Design review of a minibinder against a Bacteroidota four helix bundle protein

The binder covers a mostly helical surface of its target, a four helix bundle protein from Bacteroidota. This surface brings together the loop and helix near the N-terminus, a short loop between helices in the middle of the chain, and the C-terminal helix. Every effect on binding described here, like every structure, is computed rather than measured.

Target sequence: MAYKEKNNVVVDKSFYFGCDIVNFCKELKQNHDFEIARQLIRSGTSIGANIRESQRGVSTKDFKNKLGIALKEADETLYWLDIIEETTMEVPNNLKAKCEELIKLLVTIIKNS

Starting binder, 91 residues: GITLDEAVERAVKGGRSYAEDVIEFDPDADEEEQEYKVNGSIFLVMAQINVGVSHAYNDAGETLSDKNLEEAGKRAKKAAAKIVAEVKAAQ

Here is the predicted structure of the unmutated complex.
């Protein structure tokens, strides 16, 4: 693993959540659920990507926009996980809980920014 | 058990320690770049504090209610803004 950023809790949580999503999608692909796995990977890894991008912009407008996109991607990820659980296979409780934690964290921060 | 005041106090101490150790400001950056860095730093410290509050409740075996989560978020913003301003001023 080449990831070396440390000590920022939201950056780390969103990165490792993306990793958990990728690993879960290996099970979806084993079941030949390629299209939903593609959707889930895109949304699940975009959360951390947008948080990281928010730290590298040069304007306050871009910063708030990137955080809003991260929240939208987290909501979409939970939506896909709910669909998968209803139609395809059990979703690990820990995975949904981590997604919900990210959503609550982002909502709280954005609401008070 | 734990109270919200105790959880926030502990979390703010952790957030301050994080900010003092990690956050650096470039004195040569222009005004827009410095403002962006301040806002990004406030976000990072807010995240540290909010997670710290959740950890304090979990360690105490207590449930963090939605009402207390909302209040903690408001206090986290106020504390993070103060912490970042103080860290920037010290550099």
């Amino acid at each position: 693993m080449a990831y070396k950023e440390k000590n920022n809790v939201v950056v780390d949580k969103s990165f490792y959540f993306g990793c958990d999503i990728v690993n879960f999608c290996k099970e979806l692909k084993q079941n030949h659920d390629f299209e939903i796995a593609r959707q889930l990977i895109r949304s699940g890894t975009s959360i951390g990507a947008n948080i990281r991008e928010s730290q590298r912009g040069v304007s306050t407008k871009d910063f708030k926009n990137k955080l809003g996109i991260a929240l939208k991607e987290a909501d979409e990820t939970l939506y896909w996980l709910d669909i998968i659980e209803e139609t395809t296979m059990e979703v690990p409780n820990n995975l949904k809980a981590k997604c919900e934690e990210l959503i609550k964290l982002l909502v709280t921060i954005i609401k008070n920014s | 058990g734990i109270t919200l005041d105790e959880a926030v106090e502990r979390a703010v101490k952790g957030g301050r320690s994080y900010a003092e150790d990690v956050i650096e400001f470039d004195p040569d950056a222009d005004e827009e770049e410095q403002e962006y860095k301040v806002n990004g730093s406030i976000f990072l410290v807010m995240a540290q504090i909010n997670v710290g509050v959740s950890h304090a409740y979990n360690d105490a075996g207590e449930t963090l209610s939605d009402k207390n989560l909302e209040e903690a978020g408001k206090r986290a913003k106020k504390a993070a803004a103060k912490i970042v301003a103080e860290v920037k001023a010290a550099q």

In the starting design, binder helix 2 lies across the site, with Phe43, Met46, Ala47 and Val51 against a hydrophobic patch that includes target Val9, Val10, Phe63, Leu105 and Ile109. Helix 1 reaches the target's N-terminal loop through Tyr18, and helix 3 meets its C-terminal helix through Leu69 and Lys77. Every edit is to the binder, and each variant is compared with the parent sequence, meaning the best design up to that point.

The Glu32→Ser variant is predicted to gain affinity. In helix 2, the glutamate only grazes target Val58 and Ser59 in the middle loop, and the serine only grazes Val58, so the contacts do not explain the gain. Ser32 is carried forward.

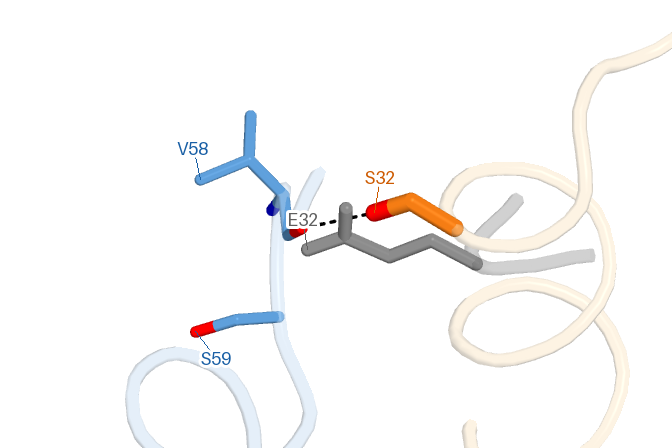
Glu32→Ser beside target Val58 and Ser59, with the old side chain in gray, the new one in orange and target residues in blue. These views use one predicted model apiece and draw its polar contacts as dashes; the text counts only contacts that most of the models share.

Following Tyr18→Asn and Lys77→His, the complex is predicted to be far less stable. In the parent sequence, Tyr18 rests against target Asn7 and hydrogen bonds to target Asn8, while Lys77 bonds to the backbone of target Asn112. The variant has no reliable modelled placement. Shorter side chains may fail to reach these two edges of the site, though neither edit can be blamed alone. Both are dropped.

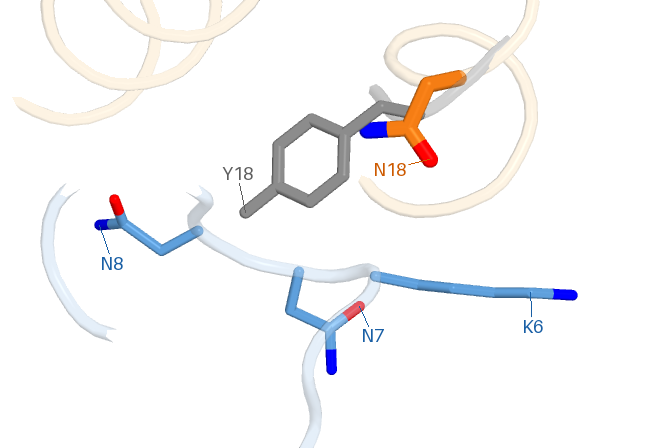
Tyr18→Asn beside target Lys6, Asn7 and Asn8.

There is reason to expect that Ser41→Thr makes binding much weaker. Ser41, in helix 2, makes only glancing contact with target Gln55, yet with threonine the binder cannot be placed with confidence. The contacts offer no explanation, although a side chain branched so near the backbone could disturb the binder's own helix. Ser41 stays.

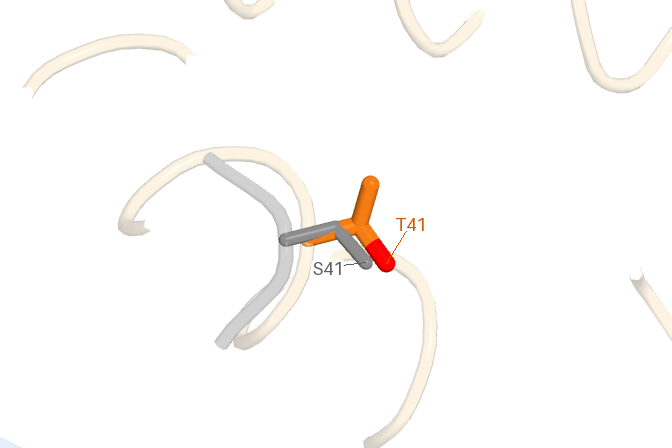
Ser41→Thr, with no target residue near enough to be drawn.

The variant with Gly40→Gln and Leu44→His is predicted to lose much of its affinity. Both positions are in helix 2, where Gly40 brushes target Gln55 and Phe63, and Leu44 lies against target Asn8 and Gln55. No dependable bound arrangement emerges after the edits. Polar groups may be costly to bury here, but their separate effects are unknown, and neither edit is kept.

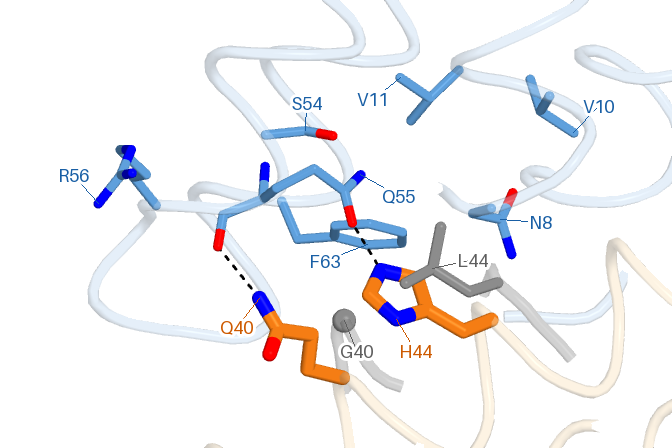
Gly40→Gln and Leu44→His among target residues including Asn8, Gln55 and Phe63.

Following Val22→Asn and Tyr36→Glu, the modelled complex is far more stable. In helix 1, Val22 hardly reaches target Asn7, whereas Asn22 sits against target Glu5 and hydrogen bonds to the backbone of target Lys6. In helix 2, Tyr36 leans on target Gly57 and Val58, whereas Glu36 meets target Ser59 and bonds to the backbone of target Thr60. Loops and helix ends often leave backbone groups unpaired, which plausibly suits these polar replacements.

The binder also shifts. Tyr18 trades its hydrogen bond with target Asn8 for one with target Glu5, and Phe43 comes against target Thr60 as Asn39 loses its bond to that residue. The gain belongs to the pair of edits, and both enter the parent sequence.

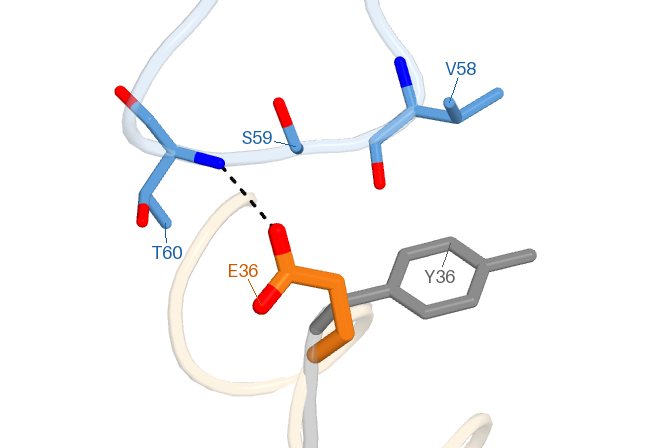
Tyr36→Glu beside target Val58, Ser59 and Thr60, with the old binder superimposed on the new pose.

Gln48→Asn with Ser54→Trp is expected to make binding much weaker. In helix 2, Gln48 hydrogen bonds to target Asn8 and the backbone of target Val9, while binder Ser54 bonds to target Glu101 and touches target Leu105. The variant's position on the target is uncertain. Asparagine may be too short to preserve the glutamine's bonds, tryptophan may be too bulky for the serine's place, or both. The parent sequence stands.

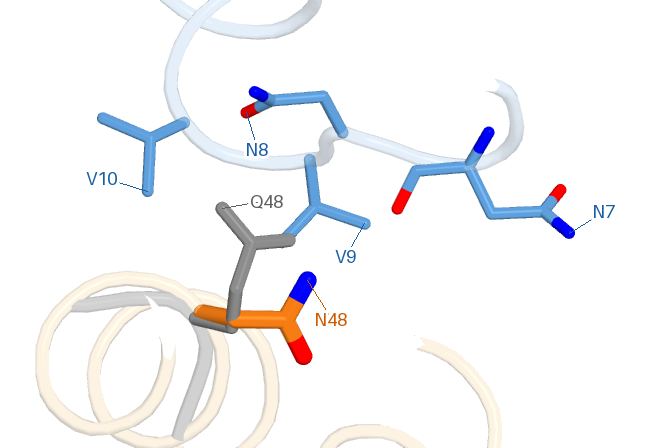
Gln48→Asn beside target Asn7, Asn8, Val9 and Val10, with the variant superimposed on the earlier pose.

The Asn58→Asp variant loses predicted affinity. Asn58, in helix 2, hydrogen bonds to target Glu101. Aspartate has nearly the same shape, but it lacks the amide's hydrogen bond donor and sets a negative charge beside that glutamate. Exchanging a bond for a repulsion is the likely cause, and Asn58 is retained.

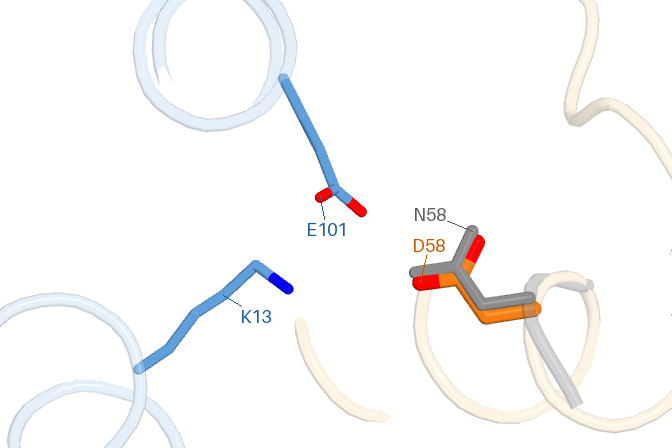
Asn58→Asp beside target Lys13 and Glu101.

Following Glu36→Met and Asp66→Trp, the computed complex is much less stable. The edits remove the bond from Glu36 to the backbone of target Thr60 and the salt bridge from Asp66, in helix 3, to target Lys104. The binder adopts a different pose, with Met36 against target Lys104 and Leu105 and Trp66 making no lasting contact. This suggests that one or both carboxylates help to orient the binder, and both remain.

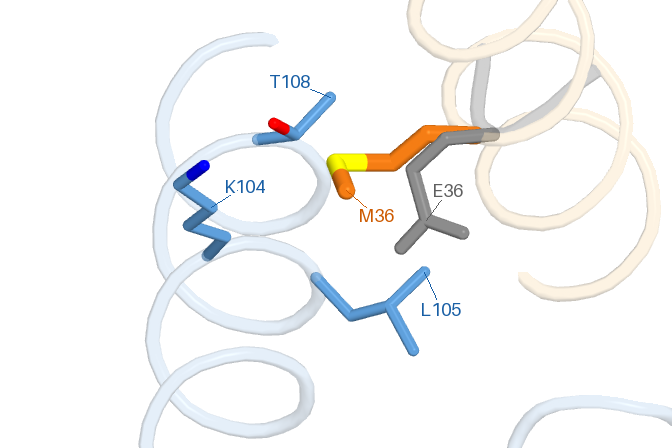
Glu36→Met beside target Lys104, Leu105 and Thr108, with the old binder superimposed on the new pose.

There is reason to expect that Leu69→Lys weakens binding greatly. Leu69 extends from helix 3 to lie against target Lys104 and Thr108, and the lysine variant yields no trustworthy pose. Leucine can cover the nonpolar parts of those target side chains, while lysine would probably cover them poorly and bring like charges together. Leu69 stays.

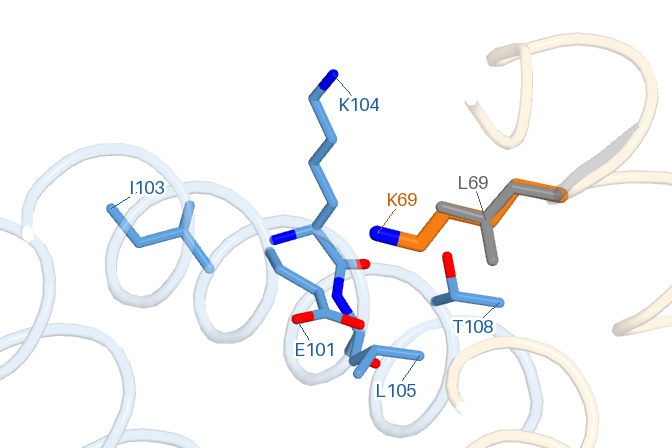
Leu69→Lys near target Lys104, Leu105 and Thr108, with the variant superimposed on the earlier pose.

The variant with Gly40→Leu and His55→Asn gains affinity in the prediction. Gly40 scarcely meets target Thr60, but leucine fits against target Val58, Thr60 and Phe63, apparently filling an open space with a nonpolar side chain. Farther along helix 2, the contact of His55 with target Val9 gives way to a hydrogen bond from Asn55 to target Lys13, which binder Val51 now touches too. Either edit could supply the gain, and both are carried forward.

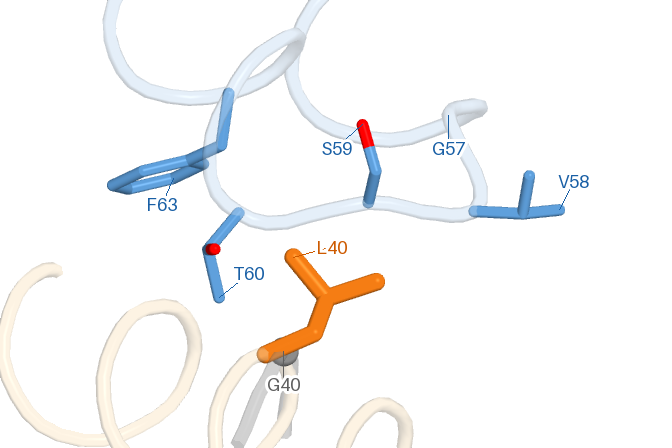
Gly40→Leu among target residues including Val58, Thr60 and Phe63.

Following Leu40→Met and Gly73→Asn, the complex is predicted to be less stable. Met40 keeps contact with target Thr60 and Phe63 but loses target Val58. In helix 3, Gly73 only skims target Thr108 and Asn112, whereas Asn73 rests on the former and hydrogen bonds to the latter. Elsewhere, Phe43 gains contact with target Asn112, but Glu36 loses a bond to target Thr60 and Met46 leaves target Ile109 and Ser113. The losses seem to outweigh the additions, and neither edit is kept.

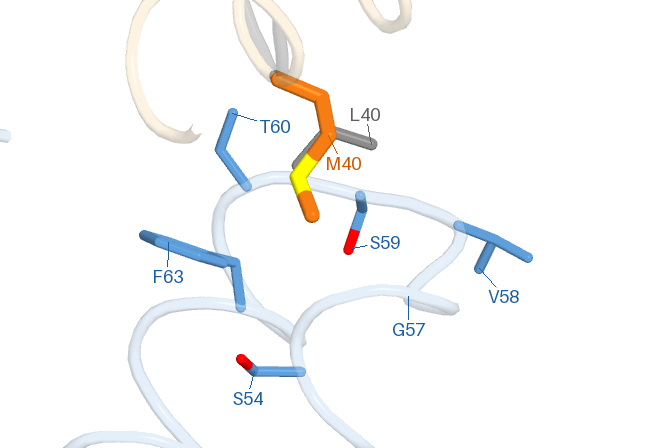
Leu40→Met among target residues including Val58, Ser59, Thr60 and Phe63.

Glu70→Tyr with Lys77→Arg is expected to make binding far weaker. In helix 3, Glu70 forms a salt bridge with target Lys111, while the tyrosine finds no consistent partner. The binder shifts, and position 77 leaves target Asn112 for target Asn7. Tyr18 also loses its bond to target Glu5, and Asn22 its hold on target Glu5 and Lys6. The original pair may help keep the whole binder in register, and it remains in place.

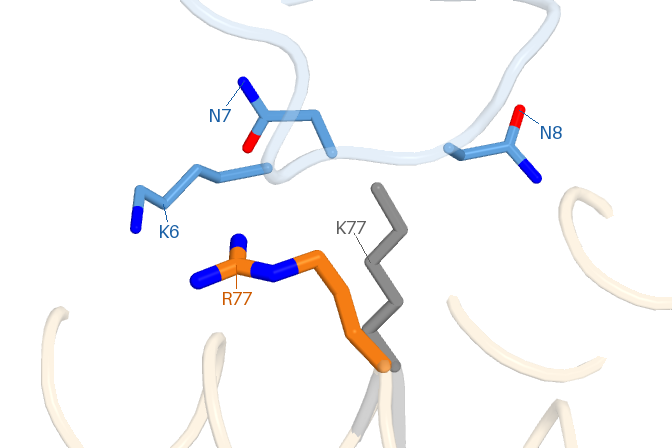
Lys77→Arg beside target Lys6, Asn7 and Asn8, with the old binder superimposed on the new pose.

The variant with Tyr18→Phe and Ala90→Ser is predicted to keep about the same affinity. Phe18 still lies against target Asn8 but gives up the tyrosine's contact and hydrogen bond with target Glu5. Position 90, in helix 3, has no persistent target contact in either form. The ring at position 18 may therefore matter more than its hydroxyl, which would also fit the earlier asparagine variant. The parent sequence is unchanged.

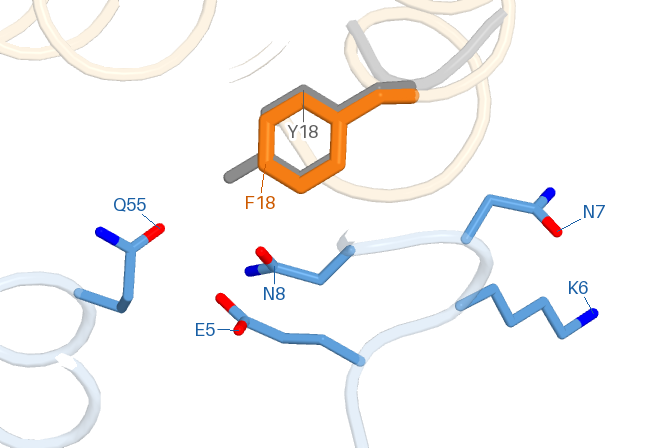
Tyr18→Phe near target residues including Glu5, Asn7 and Asn8.

Following Asn22→Gln and Gly73→Thr, the modelled complex is about equally stable. Gln22 preserves the bond to the backbone of target Lys6 but no longer rests on target Glu5. Thr73 turns the glycine's faint contacts into a hydrogen bond with target Thr108 and packing against target Asn112. Binder Ser17 gains bonds to target Asn7, while the Tyr18 bond to target Glu5, the Met46 contact with target Ser113 and the Glu70 salt bridge to target Lys111 disappear. These changes appear to cancel, and the edits are not adopted.

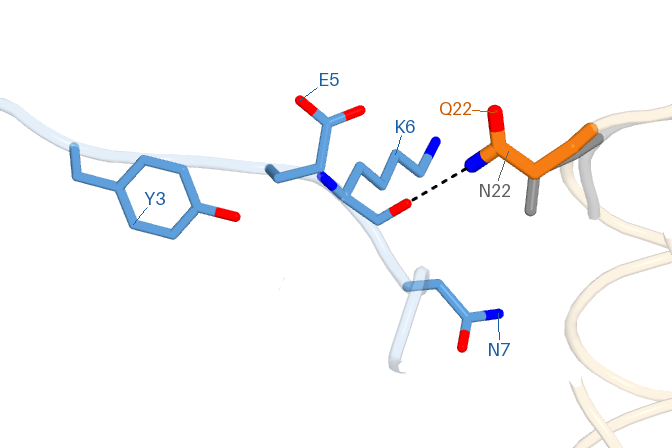
Asn22→Gln beside target Tyr3, Glu5, Lys6 and Asn7.

There is reason to expect that Asn39→Glu with Phe43→Asn makes binding neither appreciably stronger nor weaker. In helix 2, Glu39 settles against target Thr60, which Asn39 only brushes. Asn43 touches target Phe63 and Ser113 as the phenylalanine does, and replaces packing on target Thr60 with a hydrogen bond. Meanwhile Glu36 loses its bonds to that threonine, and Lys77 its packing against target Asn112. This region seems to accept more than one arrangement of contacts. The parent sequence is retained.

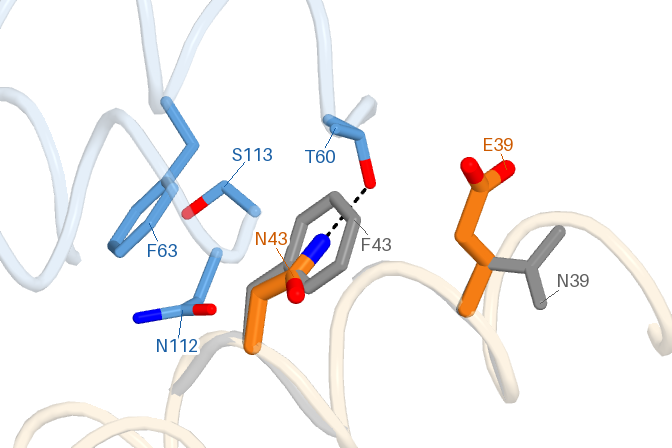
Asn39→Glu and Phe43→Asn beside target Thr60, Phe63, Asn112 and Ser113.

The variant with Val51→Leu and Ser54→His shows a large loss of predicted affinity. In helix 2, Leu51 keeps the valine's contacts with target Val9, Val10 and Lys13 and adds target Leu105. His54 lies against target Glu101 and Leu105 but lacks the serine's hydrogen bond to the glutamate. Crowding or the missing bond could be responsible, as with Trp54, although position 54 is never edited alone. Neither edit is kept.

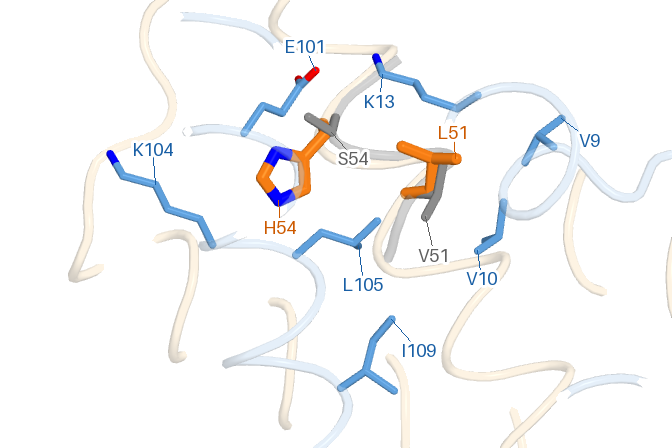
Val51→Leu and Ser54→His among target residues including Val9, Val10, Lys13, Glu101 and Leu105.

The best design overall carries Val22→Asn, Glu32→Ser, Tyr36→Glu, Gly40→Leu and His55→Asn. It is predicted to bind far better than the starting design, and its interface is modelled with confidence.

Final binder: GITLDEAVERAVKGGRSYAEDNIEFDPDADESEQEEKVNLSIFLVMAQINVGVSNAYNDAGETLSDKNLEEAGKRAKKAAAKIVAEVKAAQ

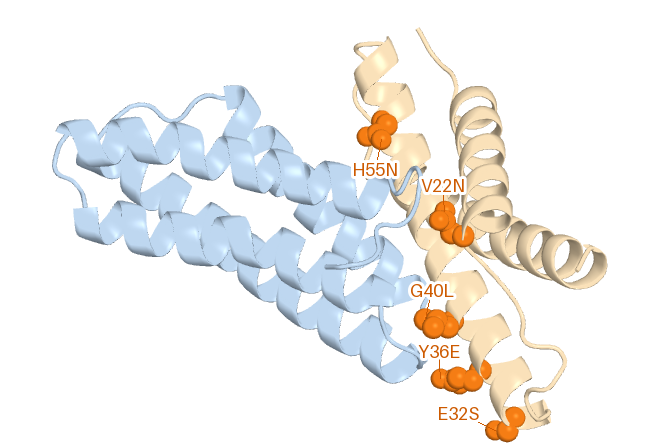
The whole final complex, with the target in pale blue, the binder in pale orange and side chains that differ from the start as orange spheres.

For this target, the predictions favor a largely nonpolar face on binder helix 2, bordered by polar side chains. Leu40, Phe43 and Leu44 gather around target Phe63, Met46 and Ala47 cover target Ile109, and Val51 meets target Val9 and Val10. At the border, the favored design has an amide at position 22 for the backbone of target Lys6, glutamate at 36 for target Thr60, glutamine at 48 for target Asn8 and Val9, and asparagine at 55 for target Lys13. Small neutral hydrogen bond donors at binder positions 54 and 58 face target Glu101. On helix 3, Leu69 supplies nonpolar packing, Asp66 and Glu70 pair with target Lys104 and Lys111, and Lys77 reaches the backbone of target Asn112. In the combinations tried, there is room for phenylalanine at 18, glutamine at 22, glutamate at 39, asparagine at 43 and threonine at 73.

The clearest predicted penalties come from single edits: a negative charge at binder position 58, lysine at 69 and threonine at 41. Paired edits argue, with less certainty about the residue responsible, against bulky rings at 54, polar replacements at 40 and 44, and changes to the charged contacts at 66, 70 and 77.